Scientist: A phenylalanine near the target's N terminus sits amid a cluster of binder side chains. The target is a nucleoplasmin-like domain-containing protein from Papaver: MTFWGIELKKGTSVIYDPRFNKVKGKLRVTKACFGVGTITSRCLVECRLRGQIPIVLCCLDMPGAGRSNMCSLDIEFGLDDGEVQFSINDDCGNFNESNSVFLSGYIVEK

The starting design is an 89-residue minibinder: SAADRALLRVLERAFAALMRVVRNPNASDAEVRRAFRRFRREVEDGYRAAFGGLDLEDFFVRIANYVLVQGVKQFEISAEEGAESSLVN

Colleague: That is target F3. The binder's third helix lies across it, while a binder strand pairs with the target's backbone from F3 to E7. Every structure and binding effect here is a computed judgment, with nothing measured.

Scientist: Imagine a candidate differing from the start only by V69K. How does its affinity compare?

Colleague: Higher, by prediction, so it becomes the incumbent, the design that takes further swaps. Valine and lysine both rest against target V36 and F102 from this loop, so the contacts don't explain the gain.

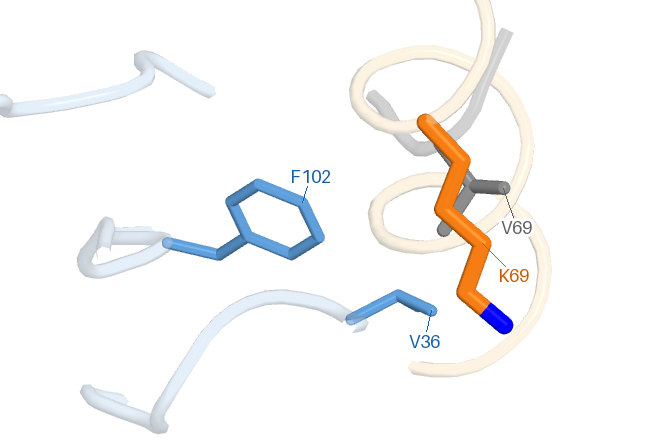
V69K beside target V36 and F102, with the old side chain gray, the new orange and the target blue. Each close-up shows one of several predicted models, with close polar atoms joined by dashes; the text follows the consensus of the predictions, so the two can differ.

Scientist: Where does K73S with F75Y stand?

Colleague: Far behind in the model, with no reliable placement. In the incumbent's strand, K73 makes a salt bridge to target E7, and F75 covers target F3, W4 and G5. Losing the charge or burying a hydroxyl could be responsible.

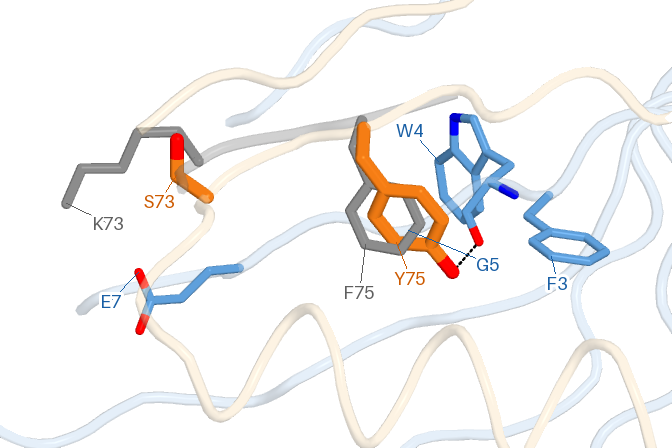
K73S and F75Y with target F3, W4, G5 and E7.

Scientist: Say we introduce Q74M and A83E. Gain, loss or no change?

Colleague: A predicted loss. Binder Q74 leans from the strand onto target I6, and loop residue A83 grazes target E109. Glutamate might repel E109, but the docking is uncertain and this pair can't separate the effects.

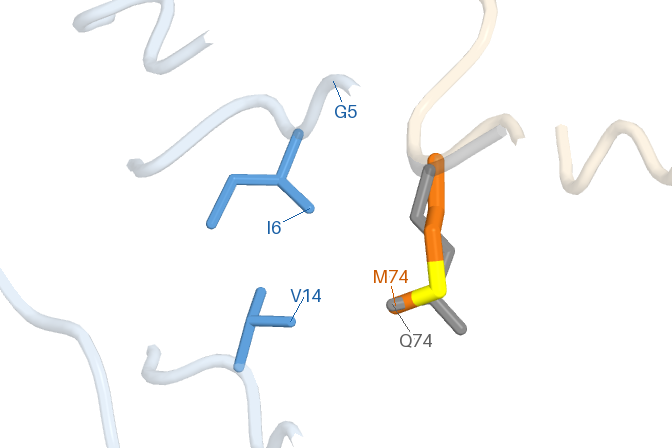
Q74M near target G5, I6 and V14.

Scientist: Do N65Y and L68F cost us anything?

Colleague: No, computed binding holds, and the incumbent stays. On the third helix, Y65 presses on target C33, V36 and F102, where asparagine hardly reaches. F68 adds target G5 and E7 to leucine's I6 and F102. Other contacts come and go, so the extra coverage brings no net benefit.

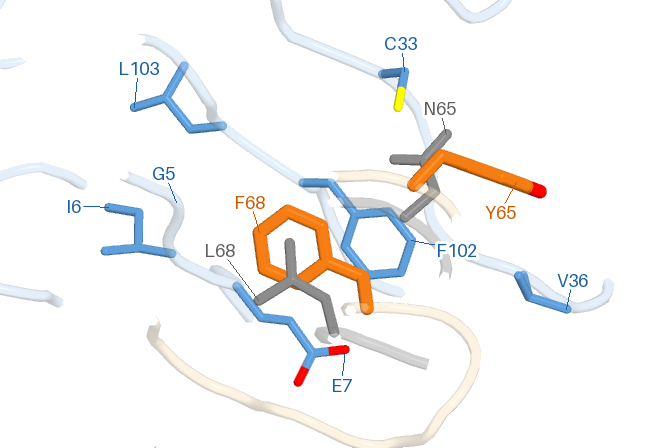
N65Y and L68F among target G5, I6, E7, C33, V36 and F102.

Scientist: I need something at least as good as the incumbent. Does F75I clear that bar?

Colleague: No, it is predicted to fall far short, without a settled binding mode. The strand's phenylalanine lies over target G5, which has no side chain. A flat ring probably fills that space better than branched isoleucine.

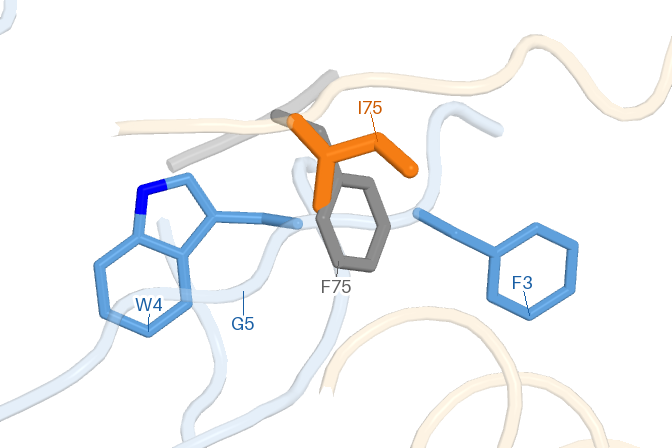
F75I against target F3, W4 and G5.

Scientist: Picture E84V as the only difference. What happens to affinity?

Colleague: It is expected to be much lower. Binder loop residue E84 lies against target K22, and valine removes a complementary charge. That may matter, though this candidate's geometry is unresolved.

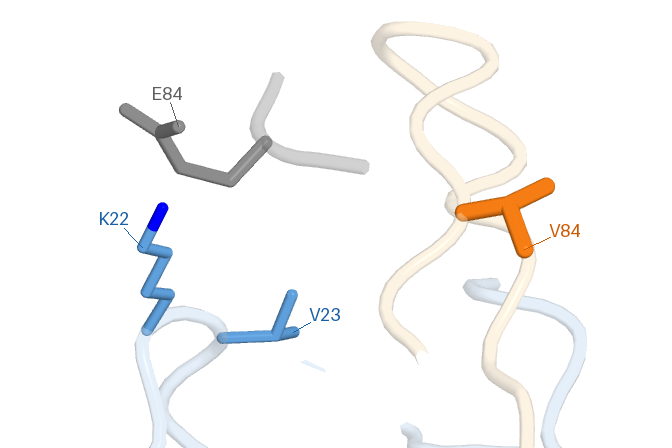
E84V laid onto the earlier design's pose, near target K22 and V23.

Scientist: Where does E76L rank?

Colleague: Behind, as modelled, and with doubtful placement. From the strand, E76 touches target W4 and I107 and hydrogen-bonds to target N21. Leucine could supply nonpolar contact but not that bond, a plausible cost.

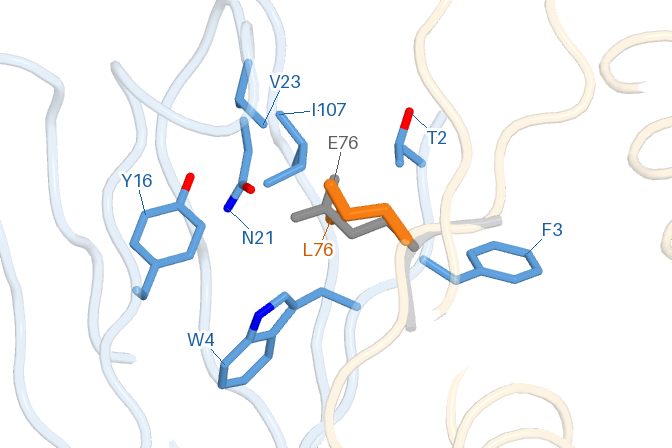
E76L with target W4, N21, I107 and their neighbours.

Scientist: Suppose we make K69L. Does binding move?

Colleague: No real change is predicted, so lysine stays. Leucine meets the same target V36 and F102, and binder E80 regains a hydrogen bond to target M1's backbone. Positive charge seems unnecessary at this loop position.

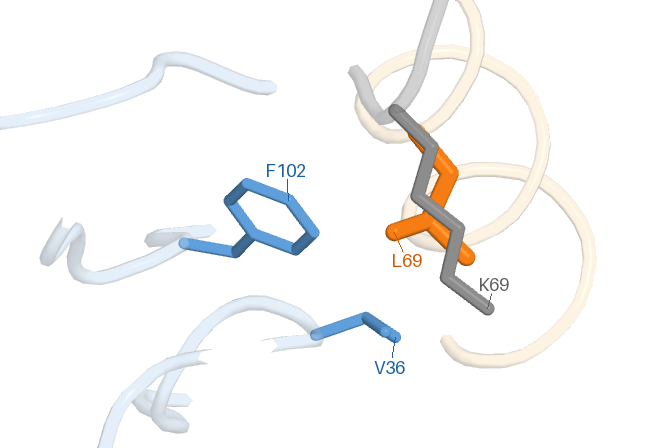
K69L beside target V36 and F102.

Scientist: Is there a price for F75R?

Colleague: Yes, a large predicted loss, with no dependable complex. Arginine would put a charge where the ring covers target F3, W4 and G5, probably a poor place to shed its water.

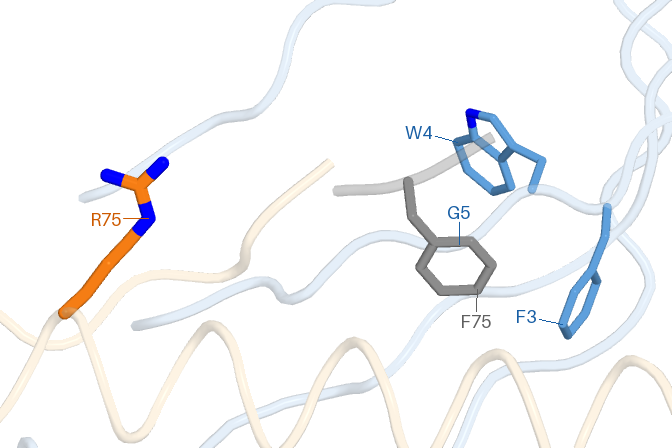
F75R overlaid on the earlier pose, with target F3, W4 and G5.

Scientist: Does Q74M alone match the incumbent?

Colleague: No, its computed binding falls far short. Glutamine's contact with nonpolar target I6 doesn't explain why methionine fails, and there is no trustworthy new structure. Since the earlier pair loses less, A83E may soften the damage.

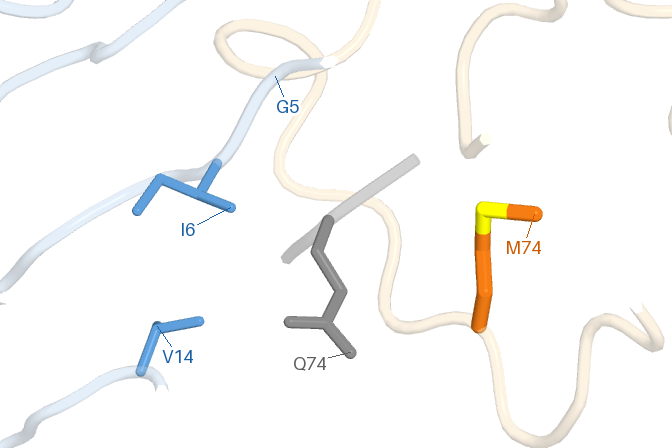
Q74M superimposed on the earlier pose, near target G5, I6 and V14.

Scientist: Imagine only F60A changes. How does affinity compare?

Colleague: Much higher, by prediction, and this becomes the incumbent. Alanine still touches target F3 from the third helix. Binder L56 now reaches target M1 and F3, and binder L68 reaches target G5, though K69 leaves target F102. Removing the bulky ring may let the helix sit closer.

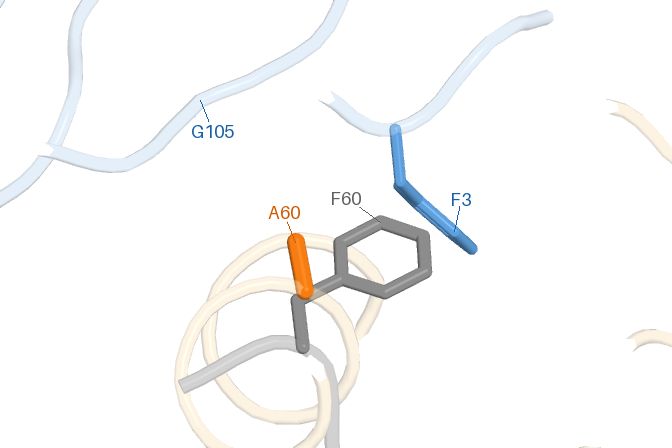
F60A beside target F3 and G105.

Scientist: Where does L68Y stand against that?

Colleague: Far behind in the prediction, with its position undetermined. This helix leucine nestles against target G5, I6 and F102. Phenylalanine is tolerated alongside N65Y, so the hydroxyl may be the trouble, or F60A may leave less room for a ring.

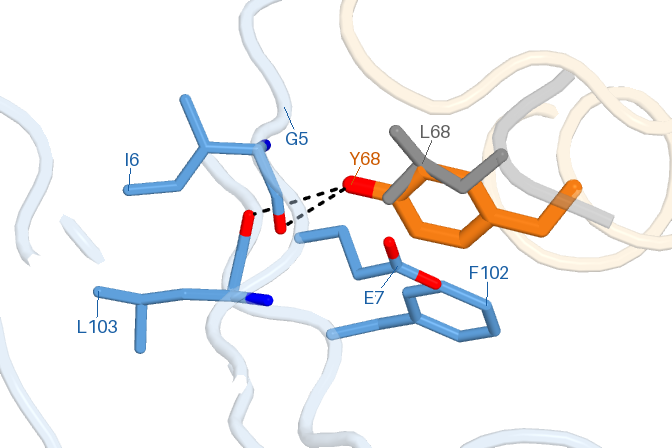
L68Y among target G5, I6, E7, F102 and L103.

Scientist: Say we combine R40M and E57Y. Gain, loss or neither?

Colleague: A large modelled loss, with no clear docking. R40 on the second helix lies against target F3, while E57 on the third skims target T30. Each swap removes a charge, and neither can be singled out.

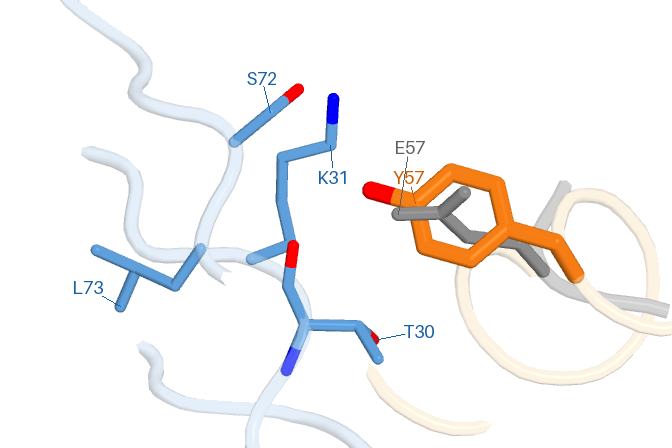
E57Y laid onto the earlier pose, near target T30, K31, S72 and L73.

Scientist: Do A60L and L68Y cost any binding?

Colleague: Yes, a great deal, the model says, and it can't place the binder reliably. Both enlarge helix residues, A60 facing target F3 and L68 facing target G5, I6 and F102. L68Y alone already does heavy damage, so A60L's effect remains unknown.

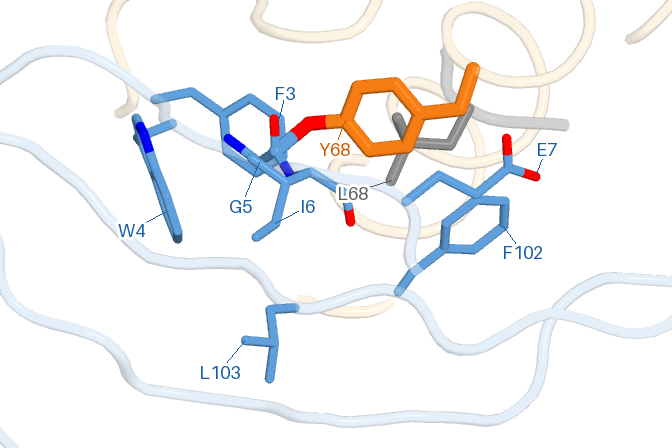
L68Y with target F3 through E7, F102 and L103.

Scientist: Does A64T meet the incumbent's standard?

Colleague: Yes, it is predicted to match, though it isn't carried forward. Threonine firms up this helix position's glancing contact with target S104. Binder L68 gains target E7 while K73 loses its salt bridge there, so the changes may cancel.

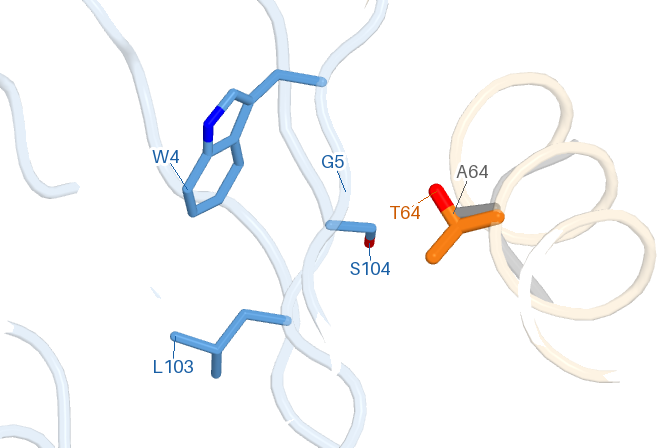
A64T near target W4, G5, L103 and S104.

Scientist: Consider I77E by itself. How does affinity fare?

Colleague: It is computed to be much lower, with no convincing arrangement. Binder I77 pairs with target F3 through a backbone hydrogen bond. Glutamate could make that too, so perhaps its charge or weaker preference for strands disrupts the pairing.

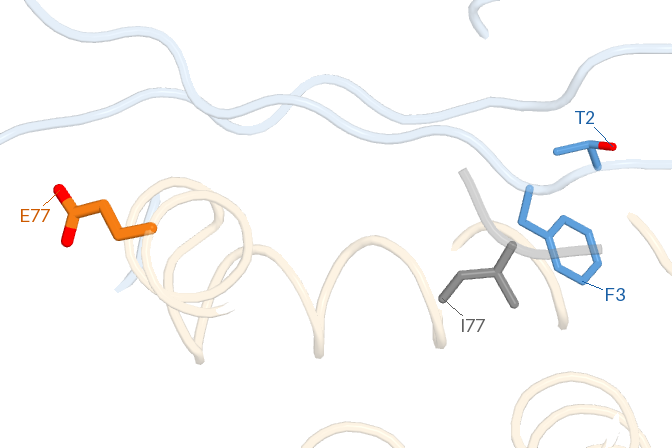
I77E overlaid on the earlier pose, beside target T2 and F3.

Scientist: Where do E57I and K73Y leave us?

Colleague: Far behind, by prediction, and the geometry is uncertain. Helix residue E57 only brushes target T30, whereas strand residue K73 pairs with the charge of target E7, despite target K9 nearby. Both candidates replacing K73 fare badly, but neither isolates it.

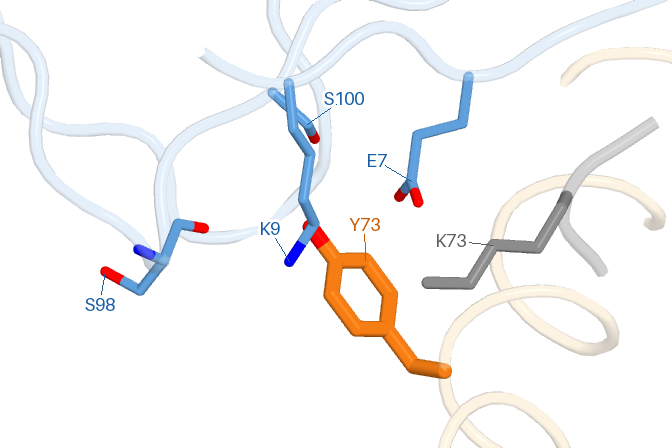
K73Y superimposed on the earlier pose, with target E7, K9, S98 and S100.

Scientist: Say we make F59L and K69P. Gain, loss or no change?

Colleague: A predicted gain, and both are kept. L59 preserves the helix's contact with target F3, and P69 trades target V36 for F102. Binder R40 gains a hydrogen bond to target M1's backbone, while K73 loses both its salt bridge and its closeness to target K9. Proline may stiffen the loop, but the credit can't be divided.

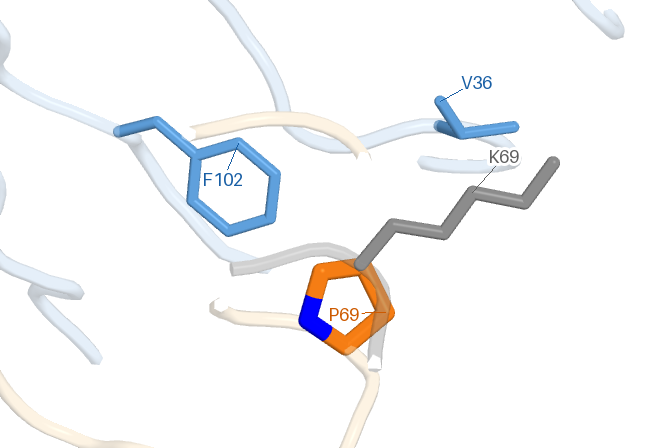
K69P beside target V36 and F102.

Scientist: Which design is best overall?

Colleague: That one, predicted to bind far better than the start, from which it differs by F59L, F60A and V69P: SAADRALLRVLERAFAALMRVVRNPNASDAEVRRAFRRFRREVEDGYRAAFGGLDLEDLAVRIANYVLPQGVKQFEISAEEGAESSLVN

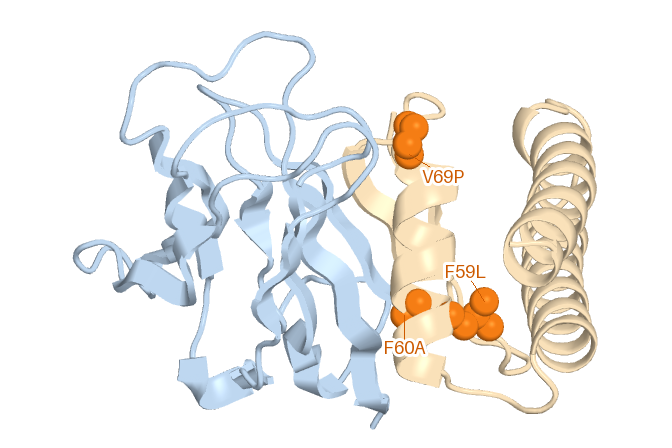
The final complex, with the target pale blue, the binder pale orange and side chains that differ from the start as orange spheres.

Scientist: So what does this target want from a binder?

Colleague: The predictions favor a strand paired along target F3 to E7, with phenylalanine at binder 75, glutamine at 74, glutamate at 76 and isoleucine at 77. They favor surrounding target F3 with binder R40 and the nonpolar L56, L59, A60 and I63, with alanine much preferred to phenylalanine at 60. Binder L68 suits target I6 and F102, binder E84 suits target K22, and position 69 accepts varied chemistry.

They argue against isoleucine or arginine at 75, methionine at 74, glutamate at 77, tyrosine at 68, and nonpolar replacements for E76 or E84. Adding bulk along the helix can add contacts without improving predicted binding.